# Side-chain changes in an antibody against an EthD domain

The binder covers a largely helical surface of an EthD domain-containing protein from an Acidobacteriota bacterium. Two stretches of the target, with their adjoining loops, present a mixture of charged, polar and nonpolar side chains to an antibody Fv. All structures and binding effects described here are computed, and none has been measured.

Target sequence: MCYNHEKNNGGNIMYVIRNVFKCKPGKAKAAIDKFKAAHALMSDMNLGERILVDEVASFWTVVVEVTVDDLAAFGQAMQDRGSREDVQSAMSGYMDLVDSGYREVFRVA

Starting antibody: VH: QVQLQESGAEVMKPGASVKISCKATGYNLKNYTTEWMKQRPGGGLEYIGEIILKYDLTYYNEKFKGKATFTADTSSNTAYMQLSSLTSEDSAVYYCARLFNSNYYWGQGTTLTVSS VL: DIELTQSPATLSVTPGDSVSLSCRASQSVKKFLHWYQQKSHEPPRLLIKYATTSLSGIPSRFSGSGSGTDFTLSINSVETEDFGMYFCGQRYKRAVTFGGGTKLEIK

Numbering runs sequentially along each chain. Antibody residues are marked HC (heavy chain) or LC (light chain), and unmarked residues belong to the target. Initially, the heavy chain mainly covers the region from K36 to E49, and the light chain mainly D80 to D86. Each trial is compared with the parent, the best design up to that point.

## HC N101->L

HC N101, in CDR-H3, rests against E6 and forms a backbone-to-backbone hydrogen bond with D44. With leucine here, the design is a far poorer predicted binder, and no reliable pose emerges. A branched hydrophobic group may be ill suited to these acidic surroundings.

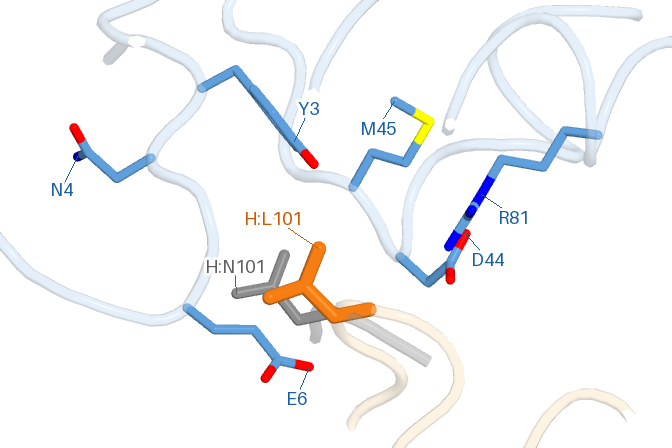
HC N101->L overlaid on the parent's pose near E6, D44 and R81, with the old side chain gray, the new one orange and target residues blue. Dashes in these pictures mark polar contacts in a single prediction; the discussion ignores those that don't recur across predictions.

## HC N103->V

HC N103, also in CDR-H3, makes no lasting contact with the target. Predicted affinity is essentially unchanged by valine. It too stays clear of the target, although neighboring HC S102 loses its hydrogen bond to R81 and its backbone bond to D44. The starting design remains the parent.

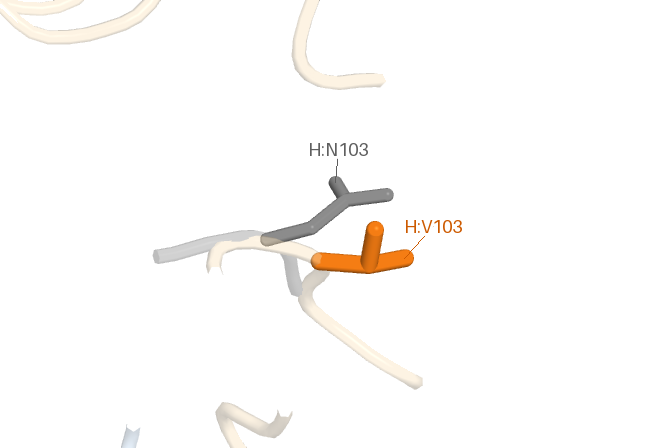
HC N103->V, with no target residue near enough to draw.

## HC Y55->L + LC Y92->Q

HC Y55, in CDR-H2, lies against K36, H39 and A40 and hydrogen-bonds to E49. LC Y92, in CDR-L3, contacts R84 and E85 and bonds through its backbone to those of E85 and D86. Replacing both is expected to reduce affinity greatly. The complex has no dependable pose, and either lost ring could be responsible.

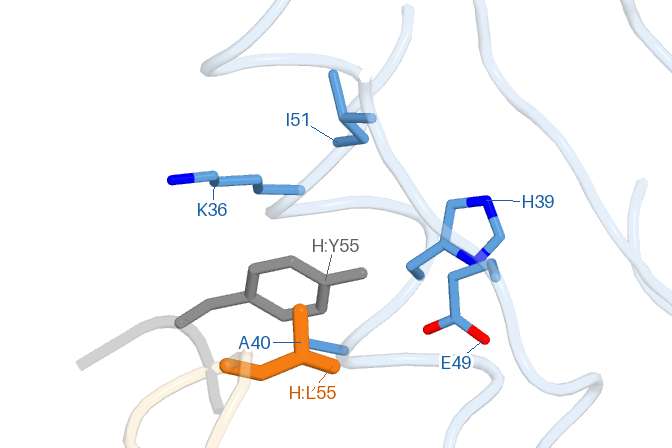
HC Y55->L beside K36, H39, A40 and E49.

## HC Y55->D

Here HC Y55 alone changes, exchanging its ring over K36, H39 and A40 for a short acid. The predicted effect is strongly negative, again without a trustworthy pose. Aspartate probably covers too little of the helix, and its charge may be repelled by E49.

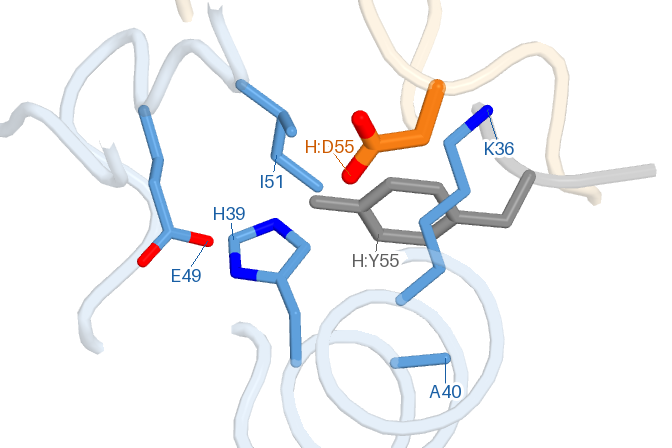
HC Y55->D near K36, H39, A40 and E49.

## HC Y32->K + LC K49->Y

HC Y32, in CDR-H1, touches and hydrogen-bonds to N46, while framework residue LC K49 has no stable contact. The pair gives a poorer predicted binder. The new lysine bonds to N46 and forms a salt bridge with E6, and the new tyrosine bonds to D44 and R81. However, the pose moves, and HC N101 and HC S102 lose their backbone bonds to D44, with the serine also releasing R81. These losses may outweigh the gains.

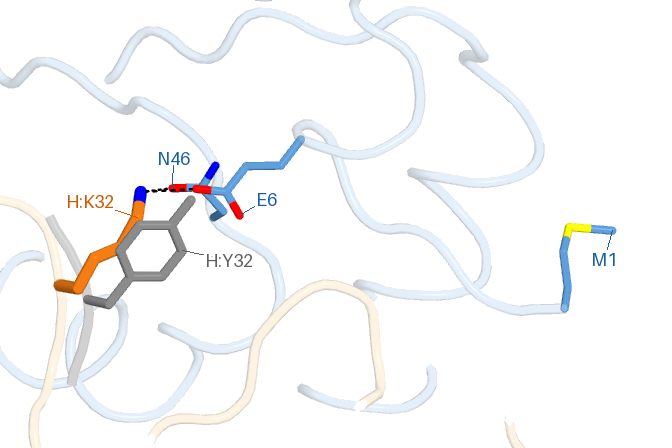
HC Y32->K with M1, E6 and N46.

## HC Y55->W + HC N101->D

This trial alters both the tyrosine over K36, H39 and A40 and the asparagine beside E6 and D44. The predicted effect is neutral, and the parent stays. Tryptophan retains the helix packing and extends it to E49 and I51, without the hydrogen bond. Aspartate keeps the backbone bond to D44 despite their like charges. Both may be tolerated because they resemble the residues they replace, although opposing effects could be canceling.

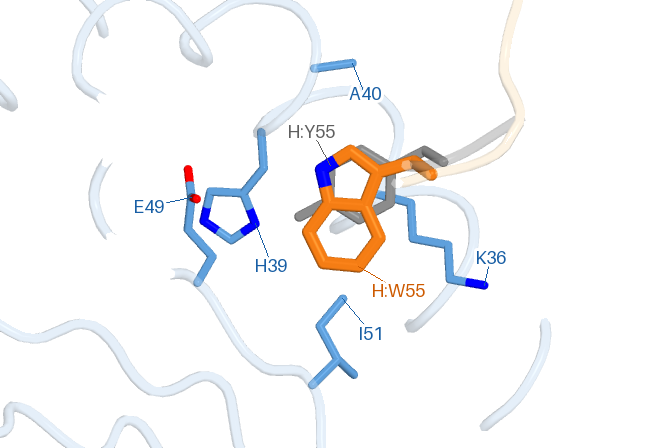
HC Y55->W among K36, H39, A40, E49 and I51.

## HC S102->D

HC S102 hydrogen-bonds to D44 and R81, and its backbone also bonds to D44. Aspartate is expected to enhance affinity, and this design becomes the parent. The carboxylate forms a salt bridge with R81, the backbone bond persists, and HC N101 gains another to D44. Pairing with the arginine apparently outweighs the proximity of D44's negative charge.

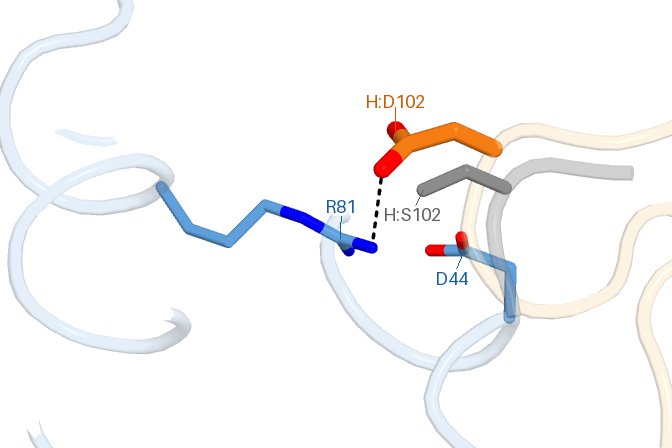
HC S102->D with D44 and R81.

## LC R94->N

LC R94, in CDR-L3, rests on L41 and D86. Asparagine is expected to reduce affinity sharply. It only grazes those residues, the antibody shifts, and LC Y50 loses its hydrogen bond to R81. Arginine's reach probably matters, and its charge may also suit the acidic neighborhood.

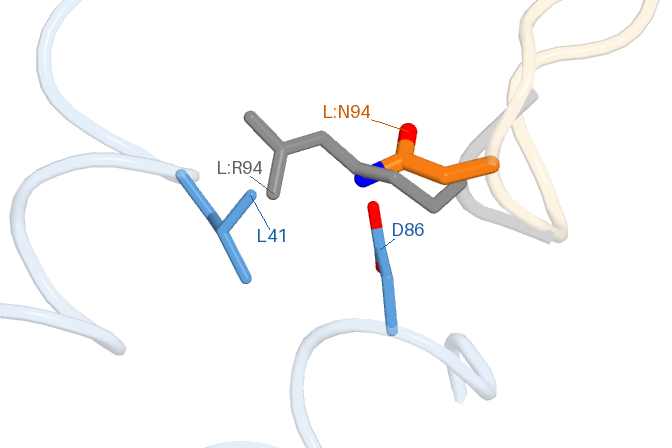
LC R94->N near L41 and D86.

## HC Y32->N + HC F100->Y

Both original rings lie against N46, and HC Y32 also hydrogen-bonds to it. The double variant is a better predicted binder, so both changes are carried forward. HC Y100 keeps the packing on N46, while HC N32 has no persistent contact. The contacts do not explain the gain, and neither change can be credited separately.

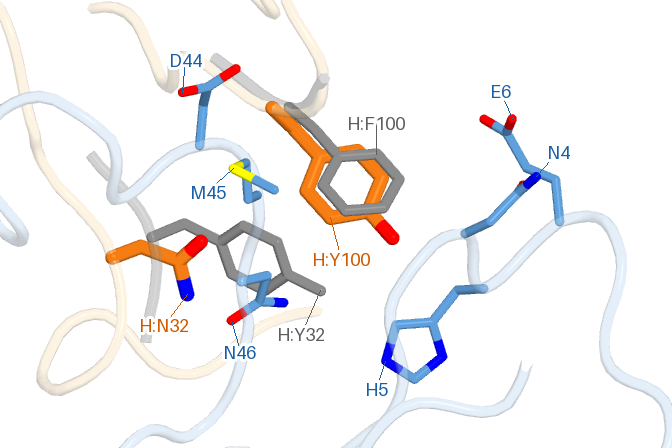
HC Y32->N + HC F100->Y near E6, D44, M45 and N46.

## HC Y55->F

In this parent, HC Y55 contacts K36, H39, A40 and E49, hydrogen-bonding to the last. Removing its hydroxyl leaves predicted affinity about level, and tyrosine is retained. Phenylalanine still covers the helix and touches I51, while HC K54 settles against E49. Taken with the earlier variants, this suggests that the ring matters more than the hydrogen bond.

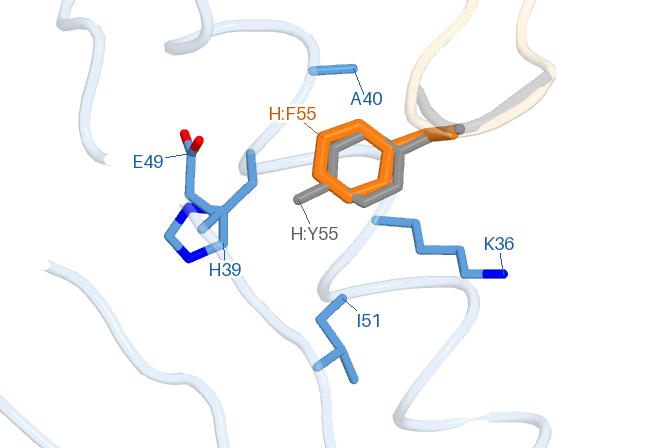
HC Y55->F alongside K36, H39, A40 and I51.

## LC F32->N

LC F32, in CDR-L1, spans D80, S83 and R84. Asparagine makes little predicted difference and is not adopted. It hydrogen-bonds to S83, and LC Y50 now touches D80, while LC K31 loses its salt bridge to D80. The new contacts may roughly compensate for those lost.

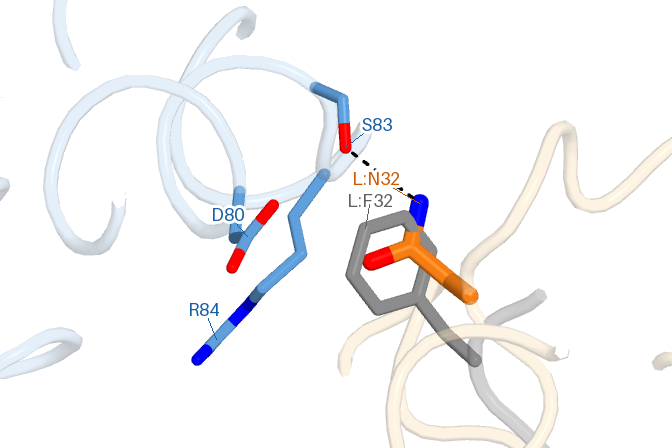
LC F32->N facing D80, S83 and R84.

## HC L99->K + LC F32->Q

HC L99, in CDR-H3, leans on D44, and LC F32 covers D80, S83 and R84. Together the changes have a negative predicted effect. Glutamine touches R84 and bonds to S83 and the D80 backbone. Lysine still contacts D44 but brings positive charge close to R84. LC K31 loses its salt bridge, and HC K54 its bond to the E49 backbone. Repulsion from R84 is plausible, but the trial does not isolate it.

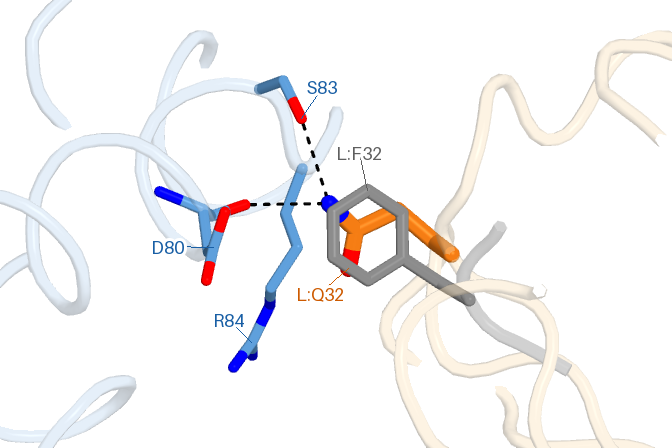
LC F32->Q with D80, S83 and R84.

## LC F32->L

Leucine now replaces the ring across D80, S83 and R84. The result is a poorer predicted binder. Leucine sits instead against A77, D80 and R81, and in the altered pose HC N101 loses both backbone bonds to D44. Since asparagine is tolerated, the cause is more likely this displacement than the missing ring itself.

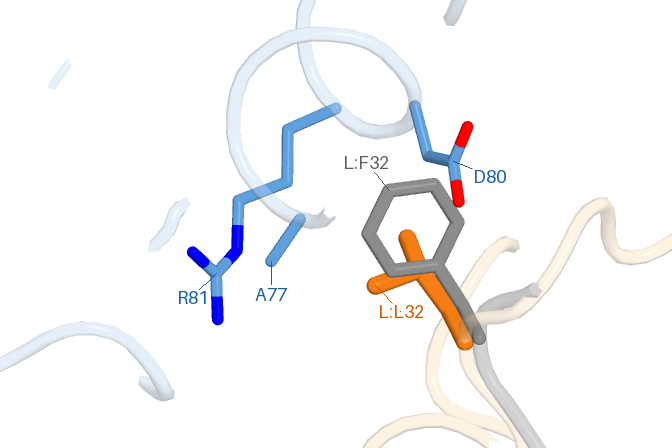
LC F32->L near A77, D80 and R81, with the parent laid onto the new pose.

## HC I52->F

HC I52, in CDR-H2, touches only A40. The predicted effect of phenylalanine is positive, making this design the parent. The ring covers both A40 and S43, and HC T33 gains hydrogen bonds to both, although HC Y55 leaves H39. These small target side chains probably leave room for a broad ring to lie close to the helix.

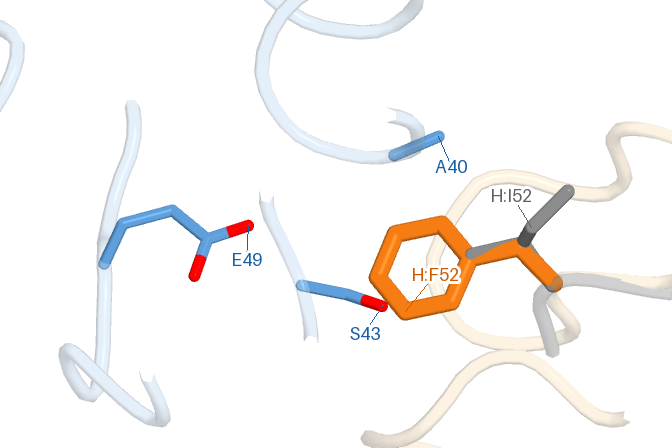
HC I52->F with A40, S43 and E49.

## HC D102->I + LC Y92->R

HC D102 pairs with R81 and bonds through its backbone to D44, while LC Y92 lies along R84 and E85. Changing both is expected to reduce affinity severely, and no convincing pose is found. Isoleucine cannot form the salt bridge, and the new arginine could repel R84, but their contributions cannot be separated.

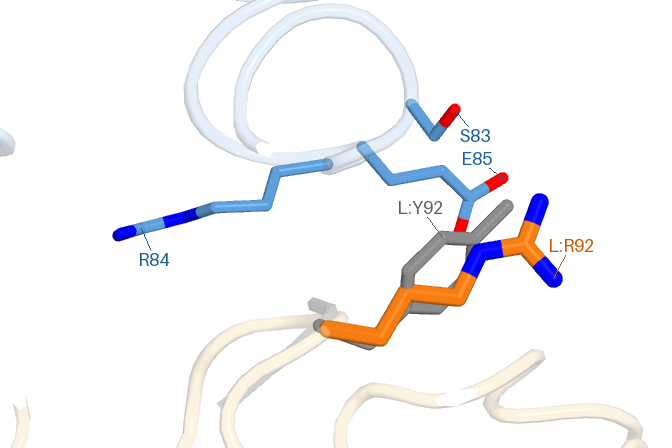
LC Y92->R beside S83, R84 and E85.

## HC D102->S

This change restores serine in place of the aspartate paired with R81. The reversion is a poorer predicted binder. Its backbone bond to D44 survives, but the salt bridge disappears, as does one backbone bond each from HC N101 and HC T33. This supports the inference that R81 favors an acidic partner.

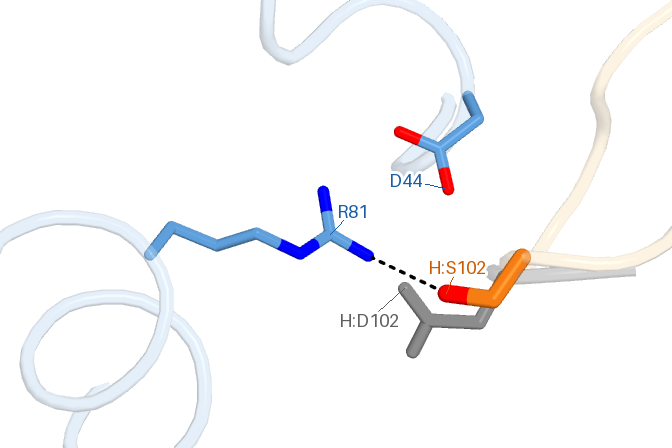
HC D102->S near D44 and R81.

## The resulting design and the target's preferences

The best design carries HC Y32->N + HC I52->F + HC F100->Y + HC S102->D. It is a far better predicted binder than the starting antibody, with a confidently modelled interface.

Final sequence: VH: QVQLQESGAEVMKPGASVKISCKATGYNLKNNTTEWMKQRPGGGLEYIGEIFLKYDLTYYNEKFKGKATFTADTSSNTAYMQLSSLTSEDSAVYYCARLYNDNYYWGQGTTLTVSS VL: DIELTQSPATLSVTPGDSVSLSCRASQSVKKFLHWYQQKSHEPPRLLIKYATTSLSGIPSRFSGSGSGTDFTLSINSVETEDFGMYFCGQRYKRAVTFGGGTKLEIK

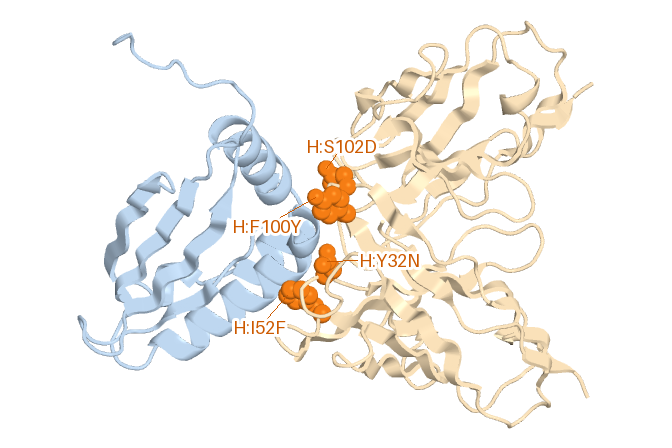
The final complex, with the target pale blue, the antibody pale orange and the changed side chains as orange spheres.

The predictions favor aromatic side chains on the helix around A40: phenylalanine at HC 52 over A40 and S43, and a ring at HC 55 beside K36. In CDR-H3, they favor aspartate at HC 102 opposite R81 and a small polar residue at HC 101, with backbone bonds to D44 intact. HC N32 and HC Y100, near N46, are supported only as a pair.

On the light chain, the predictions favor the long arginine at LC 94 against L41, and either phenylalanine or asparagine at LC 32. Tyrosine is the cautious choice at LC 92, although it is replaced only in double variants.

They disfavor aspartate at HC 55, leucine at HC 101 or LC 32, asparagine at LC 94 and, less certainly, added positive charge near R84. New contacts appear to be of little value when they displace CDR-H3 from D44.